The target is an Spx/MgsR family transcriptional regulator from Acidovorax. The site is a mostly helical surface, bordered by loops and carrying several glutamates, and the binder is an antibody Fv.

Target sequence: MKQPQITLYGIPNCDTVKKARAWLTTHGLEHQFHDFKKEGVSAERLATWCSTAGLDKVLNRKGTTWRGLTPTQQESAGQLEHALALMQANTSLIKRPIVEWGSETEAQLTVGFSPETWMKHIQPSA

Starting design: VH: EVQLVQSGAEVKKPGESLKISCKGSGYNFTYGFIGWVRQMPGKGLEWMGIIIINYSYTRYSPSFQGQVTISADKSITTAYLQWSSLKASDTAMYYCARFFFLAPGGMKLLWGQGTLVTVSS VL: DIVMTQTPLSSPVTLGQPASISCRSSQSVVSGDGRTSLSWLQQRPGQPPRLLIYEVSNRDSGVPDRFSGSGAGTDFTLKISRVEAEDVGVYYCMQHMWFTVTFGGGTKVEIK

A model of the two together, with the target as the first chain:
Amino acid sequence: MKQPQITLYGIPNCDTVKKARAWLTTHGLEHQFHDFKKEGVSAERLATWCSTAGLDKVLNRKGTTWRGLTPTQQESAGQLEHALALMQANTSLIKRPIVEWGSETEAQLTVGFSPETWMKHIQPSA
Amino acid sequence: EVQLVQSGAEVKKPGESLKISCKGSGYNFTYGFIGWVRQMPGKGLEWMGIIIINYSYTRYSPSFQGQVTISADKSITTAYLQWSSLKASDTAMYYCARFFFLAPGGMKLLWGQGTLVTVSS
Amino acid sequence: DIVMTQTPLSSPVTLGQPASISCRSSQSVVSGDGRTSLSWLQQRPGQPPRLLIYEVSNRDSGVPDRFSGSGAGTDFTLKISRVEAEDVGVYYCMQHMWFTVTFGGGTKVEIK
């Protein structure tokens, strides 16, 4: 297997992130892990994720962090710039894992863990 | 391959309107951002502003806020820079540039070939 | 806005000799992920700009290894170890934090 450079973004004690990292190990794939809480995230990268996958896919509106925001903050998250600022300040608002799959052209992006989808990213030609 | 192809040179008179284009190809046009840069004759590079295509989100440099309009049409993979009323001081080379921020490639930055705009009486 | 100050404005260099260009930012250009949003561009005569170095020290694809970048904090340097004729042009540092790009004033490298 040719190994693209893989970067997985998340929180290390999240069950889904643990499963995703184990999946990569089982398939013999090395990856770089980016811990959102320790390392943060840039506004430019978040905006690239949103432009690629969609804000609604990147922004986690289902957790306790989202429910803890004021109604004004929640309403403002419909505007991209405000959503980026909220996610930078509260990295638990970012869905996880986010994976950047390197390639010779441009990296591809997945949001969330899906073994079926991820198999398509590691198969060279099938 | 990934390319940005700009519209051709323009010769205009003060007071006329103008819309120049930047067509992207070889990638999904909604991925990343398109920025515009002015270079006056013999001068350095000046940032004008950016558009995030999927959101029609624009952010202008303070020097260009209210002076130009940045827009895009996703259906033909094209970004635009527009003046409602040109001035002689708008004479310059205008570049579009695509920014794309994903690991492992870090940052990718691609430039169009430039559009020369000449505004004279 | 973050002001980027380049020195020198002009760098005439004998072929095969090194060139060094400094760039100073008025404030930190470290993004929210700890990466430094500092790049170097090359503009050859009559051509559009080209990305040379990103994130302080990483060469873009196809950039010769005679180009190197370094720096920390607010002070950054681009070095050309042995200047070749094709290196003639203007070099710009660039930062791109929060979608507000600013460029240095440029440094003209020319063969004397």

Every structure and outcome here comes from comparing computed models of the interface, with nothing measured. Numbering is sequential along each chain and follows no antibody scheme. Binder residues are labelled VH or VL.

At the start, CDR-H2 lies against target Cys50, Ser51, Leu55, Leu80 and Glu81. CDR-H3 reaches from target Glu44 and Thr48 to the stretch between Glu100 and Ala107, while the VL loops meet target Val41 to Glu44. Each trial is compared with the parent, the best design so far.

## Trial 1: VL D33Y

How would you rate VL D33Y for affinity: positive, negative or null?

Prediction: Null, most likely.

In CDR-L1, VL Asp33 rests against target Val41 and Ser42. The tyrosine lies against target Glu39 and Gly40 instead, and neighbouring VL Gly32 loses its backbone hydrogen bond with target Val41. The new contacts may roughly repay the lost ones. The starting design remains the parent.

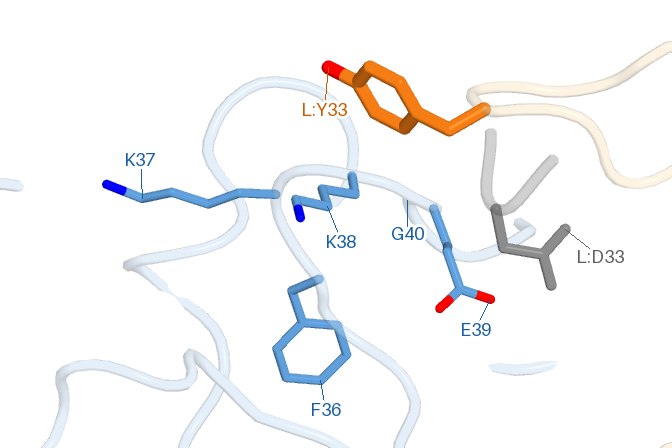
VL D33Y near target Lys38, Glu39 and Gly40, with the old binder overlaid on the new pose, the old side chain gray, the new one orange and target residues blue. In every panel, a dashed line is a polar contact in that particular model; the text follows the consensus of the predictions, so the two can differ.

## Trial 2: VH G106E/K108E

Is the VH G106E/K108E variant worth pursuing for binding?

Prediction: No, it is expected to bind worse.

VH Lys108 donates a hydrogen bond to the backbone of target Thr105, which glutamate cannot replace. VH Gly106, which only grazes target Arg45, becomes a negative charge close to target Glu104. Two added acids in CDR-H3 probably suit this acidic loop poorly, despite a new bond from the VH Ala103 backbone to target Arg45. Their separate costs are unknown, and both are dropped.

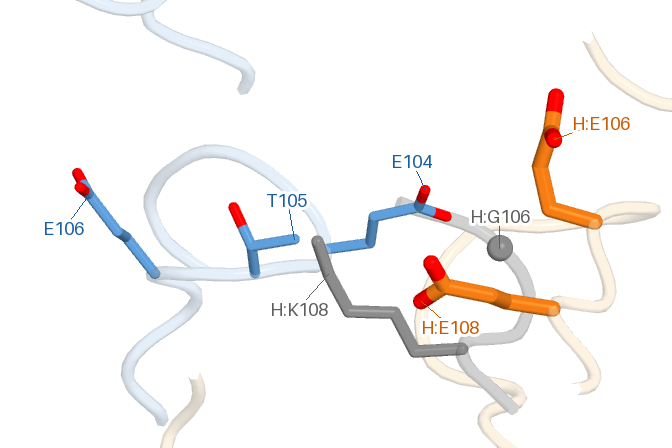
VH G106E/K108E beside target Glu104, Thr105 and Glu106.

## Trial 3: VH F33H/VL F99Y

How does VH F33H/VL F99Y affect the thermodynamic favourability of binding?

Prediction: It is essentially unaffected in the model.

In CDR-H1, VH Phe33 contacts target Ala47 and Thr48. Histidine keeps the first contact and hydrogen-bonds to the threonine. In CDR-L3, VL Phe99 touches target Ala43, Glu44, Ala47 and Leu84, whereas tyrosine keeps only the glutamate. A polar gain may offset the lost packing. Neither mutation is kept.

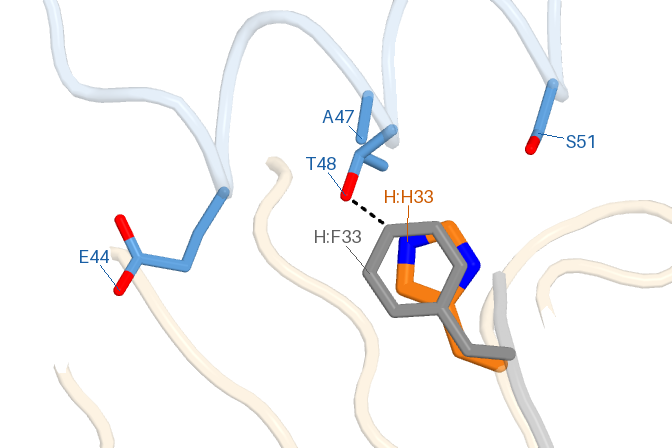
VH F33H among target Glu44, Ala47, Thr48 and Ser51.

## Trial 4: VH N54R

Up, down or flat: how does VH N54R affect binding?

Prediction: Up.

VH Asn54, in CDR-H2, hydrogen-bonds to the backbone of target Ser51. Arginine bonds to the backbones of both target Ser51 and Thr52 and also lies against the serine. These residues sit near a helix end, where carbonyls are often exposed, so a long side chain with several donors plausibly fits better. This variant becomes the parent.

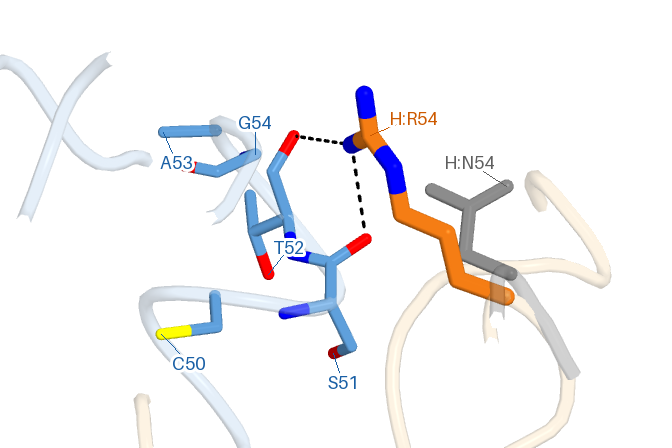
VH N54R alongside target Cys50 to Gly54.

## Trial 5: VH Y55I/F101Y

Should VH Y55I/F101Y be considered a gain-of-binding variant?

Prediction: No, computed binding is far worse.

VH Tyr55, in CDR-H2, nestles among target Cys50, Leu55 and Leu80 and hydrogen-bonds to the backbones of the first two. Isoleucine retains only target Leu80, and VH Arg54 loses its bond to target Ser51. In CDR-H3, tyrosine preserves the packing of VH Phe101 against target Glu44 and Thr48, but the backbone bond to target Arg45 goes. The losses point mainly to VH Y55I, though the pairing cannot prove it. The parent stands.

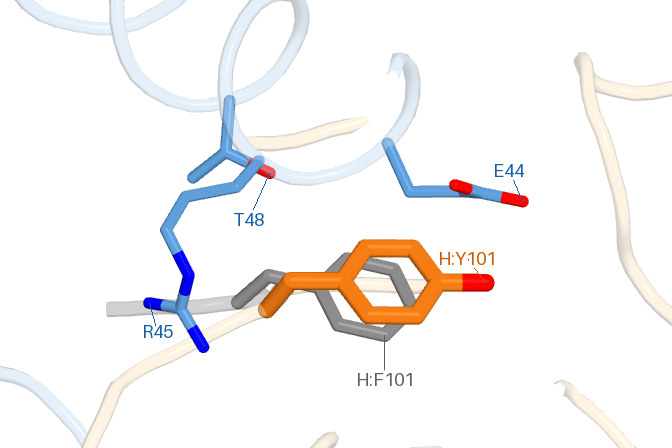
VH F101Y with target Glu44, Arg45 and Thr48.

## Trial 6: VH G105S/VL M97L

Can you tell whether VH G105S/VL M97L damages the interface?

Prediction: Binding likely holds.

The backbone of VH Gly105, in CDR-H3, bonds to target Gln5, while serine finds no lasting partner. In CDR-L3, VL residue 97 only brushes target Glu44 as either methionine or leucine. The lost bond seems to be worth little, and the parent is unchanged.

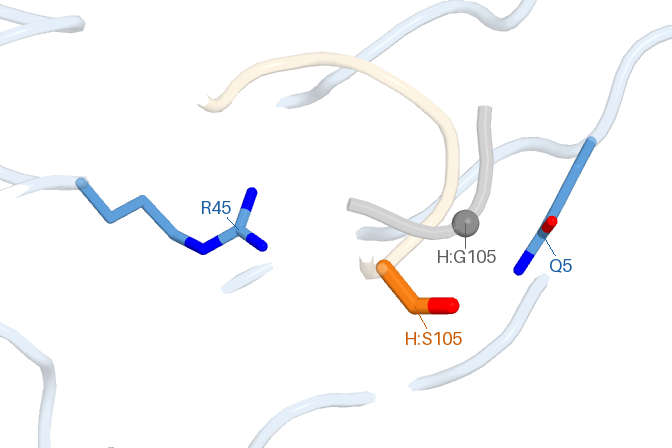
VH G105S with target Gln5 and Arg45.

## Trial 7: VL S31H

Is VL S31H positive, negative or null for affinity?

Prediction: Negative, most likely.

VL Ser31, in CDR-L1, hardly reaches target Ser42. Histidine makes fuller contact, but the backbone bond between VL Gly32 and target Val41 disappears. The ring may displace the loop, although trial 1 loses that same bond at no net cost, so this is only a partial explanation. Serine stays.

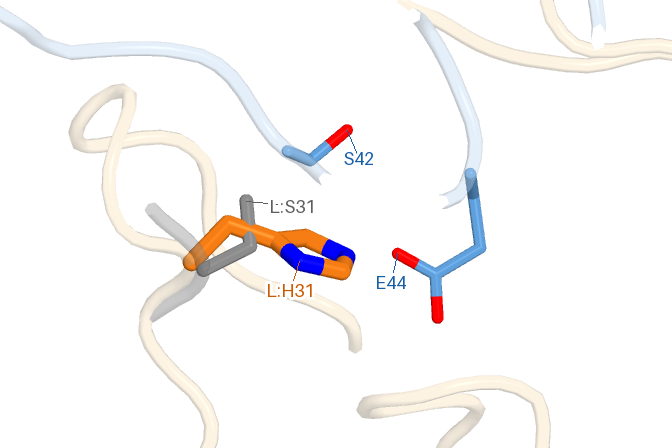
VL S31H next to target Ser42 and Glu44.

## Trial 8: VH I52V/VL R35K

Is VH I52V/VL R35K worth pursuing for binding?

Prediction: Yes, it is expected to bind better.

Both mutations are conservative. Valine in CDR-H2 touches target Leu80 as isoleucine does, and lysine in CDR-L1 still puts a positive charge near target Arg45. The differences lie elsewhere: VH Pro104 meets target Glu100, the VH Gly106 backbone bonds to target Arg45, and VL Phe99 leaves target Glu44. CDR-H3 may settle better, but the mutated residues' own contacts do not explain the gain. Both enter the parent.

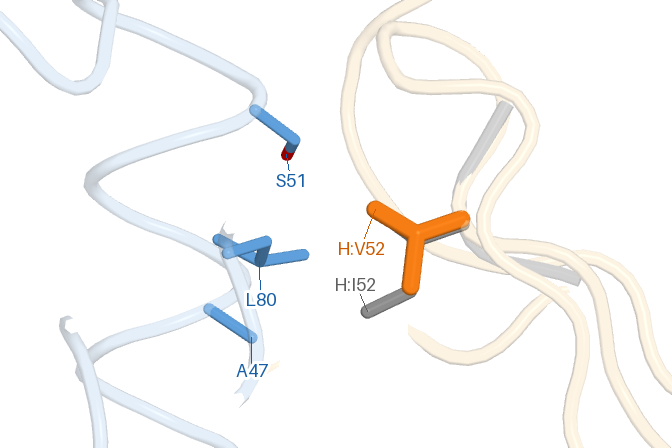
VH I52V with target Ala47, Ser51 and Leu80.

## Trial 9: VH L102F/G106N

What happens to the thermodynamic favourability of binding with VH L102F/G106N?

Prediction: It goes down in the model.

In CDR-H3, VH Leu102 contacts target Glu100, Ala107 and Leu109, and phenylalanine adds target Gln108. However, asparagine loses the backbone bond that VH Gly106 makes to target Arg45. VH Phe101 loses its own bond to that arginine, and VH Pro104 loses packing. The bulkier pair may unsettle the loop, and neither is kept.

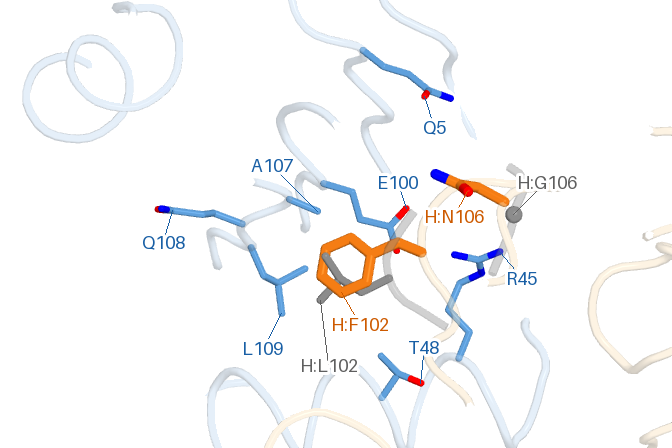
VH L102F/G106N with target Arg45, Glu100 and Ala107 to Leu109.

## Trial 10: VH F100N/VL M97E

Does binding go up, go down or stay flat with VH F100N/VL M97E?

Prediction: Up.

The local contacts would suggest otherwise. VH Phe100, in CDR-H3, lies against target Thr48 and Glu106, while asparagine only skims the latter. VL Glu97 replaces a marginal methionine contact with a like charge near target Glu44.

Nearby, though, VH Leu102 gains contact with target Glu106 and a backbone-to-backbone hydrogen bond with target Ala107, and VH Tyr31 meets target Ser51. This rearrangement may outweigh the losses, which include bonds to target Thr48 and Ser51. Neither mutation can be credited alone, and both are carried forward.

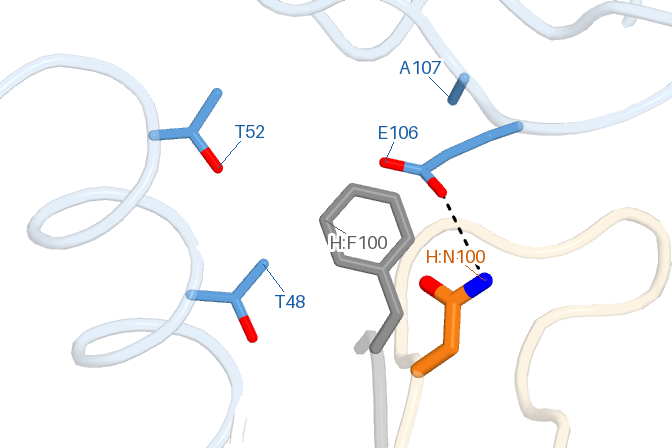
VH F100N with target Thr48, Thr52, Glu106 and Ala107.

## Trial 11: VH Y55L

Does VH Y55L count as a gain-of-binding variant?

Prediction: No, it is expected to lose binding.

Leucine keeps this CDR-H2 position against target Cys50 and Leu80, but gives up the contact with target Leu55 and both hydrogen bonds to the target backbone. New contacts from neighbouring residues do not make up the difference. This single mutation suggests that hydrophobic bulk is insufficient without tyrosine's reach and hydroxyl. VH Tyr55 stays.

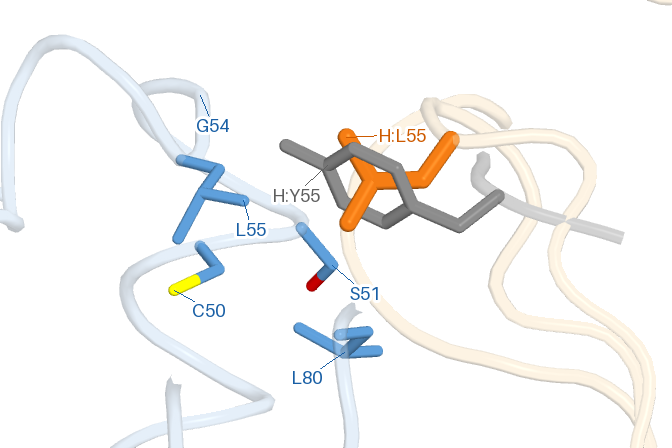
VH Y55L among target Cys50, Leu55 and Leu80.

## Trial 12: VL S31N

Would you say that VL S31N damages the interface?

Prediction: No, binding likely holds.

Where serine just brushes target Ser42, asparagine hydrogen-bonds to target Glu44 and, unlike histidine, spares the VL Gly32 backbone bond. Meanwhile VH Tyr57 loses its bond to target Glu81, and VH Leu102 parts from target Glu106. Gains and losses appear to cancel, so the parent remains.

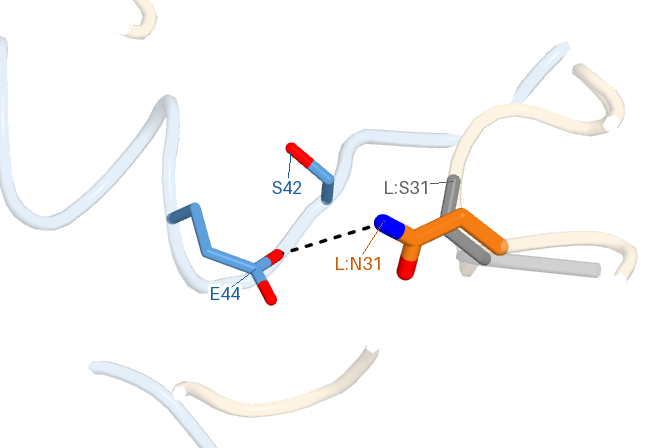
VL S31N beside target Ser42 and Glu44.

## Trial 13: VL G34Y

Would you rate VL G34Y positive, negative or null for affinity?

Prediction: Null, most likely.

VL Gly34, in CDR-L1, scarcely meets target Glu39, whereas tyrosine lies against both target Lys38 and Glu39. Covering these flexible, charged residues at the rim may earn little, and VH Leu102 also loses packing against target Glu106 and Ala107. The mutation is not kept.

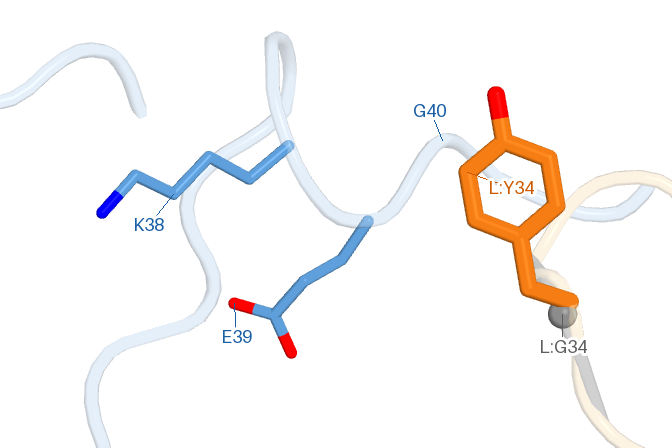
VL G34Y near target Lys38, Glu39 and Gly40.

## Trial 14: VH Y55W/L102H

For binding, is VH Y55W/L102H worth pursuing?

Prediction: No, modelled binding is worse.

Tryptophan preserves the packing of VH Tyr55 but neither of its hydrogen bonds. Histidine abandons the contacts of VH Leu102, including the backbone bond with target Ala107, and bonds instead to target Ser42 and Arg45. Either change could account for the decline, and both are dropped.

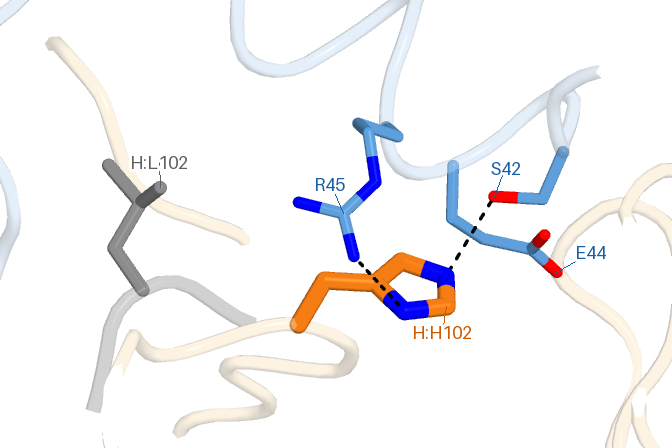
VH L102H with target Ser42, Glu44 and Arg45, the old binder overlaid on the new pose.

## What the target wants

The best design comes from trial 10 and carries VH I52V/N54R/F100N and VL R35K/M97E. It is predicted to bind far better than the start, with a confidently modelled interface.

Final design: VH: EVQLVQSGAEVKKPGESLKISCKGSGYNFTYGFIGWVRQMPGKGLEWMGIIVIRYSYTRYSPSFQGQVTISADKSITTAYLQWSSLKASDTAMYYCARFNFLAPGGMKLLWGQGTLVTVSS VL: DIVMTQTPLSSPVTLGQPASISCRSSQSVVSGDGKTSLSWLQQRPGQPPRLLIYEVSNRDSGVPDRFSGSGAGTDFTLKISRVEAEDVGVYYCMQHEWFTVTFGGGTKVEIK

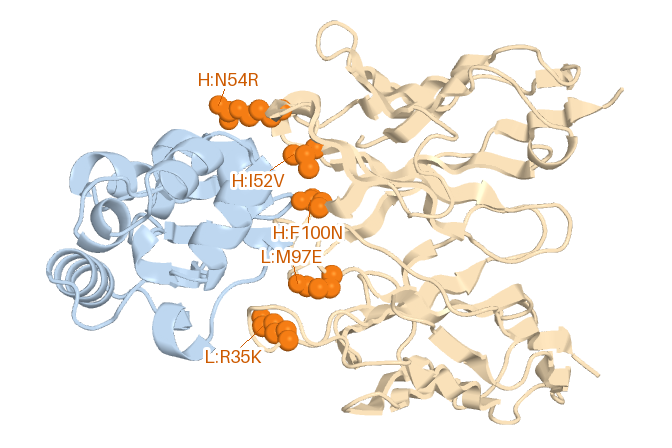
The whole final complex, with the target pale blue, the binder pale orange and side chains that differ from the start as orange spheres.

The predictions favour a CDR-H2 that offers hydrogen bonds to the target backbone. VH Tyr55 combines these with packing among target Cys50, Leu55 and Leu80, and VH Arg54 reaches target Ser51. In CDR-H3, they favour VH Leu102 lying along target Glu106 and Ala107, with the VH Phe101 backbone bonded to target Arg45, though that evidence comes from paired mutations. Likewise, VH I52V/VL R35K and VH F100N/VL M97E are supported only as pairs.

Other modelled contacts are untested by mutation: the salt bridges from VH Arg59 to target Glu81 and from VH Arg98 to target Glu106, and the ring of VL Trp98 against target Ala43, Leu84 and Ala85.

The predictions argue against replacing VH Tyr55, placing acids at both VH 106 and 108, enlarging VH 102 and 106 together, or putting histidine at VL 31. Tyrosines on the CDR-L1 rim make new contacts but bring no predicted gain.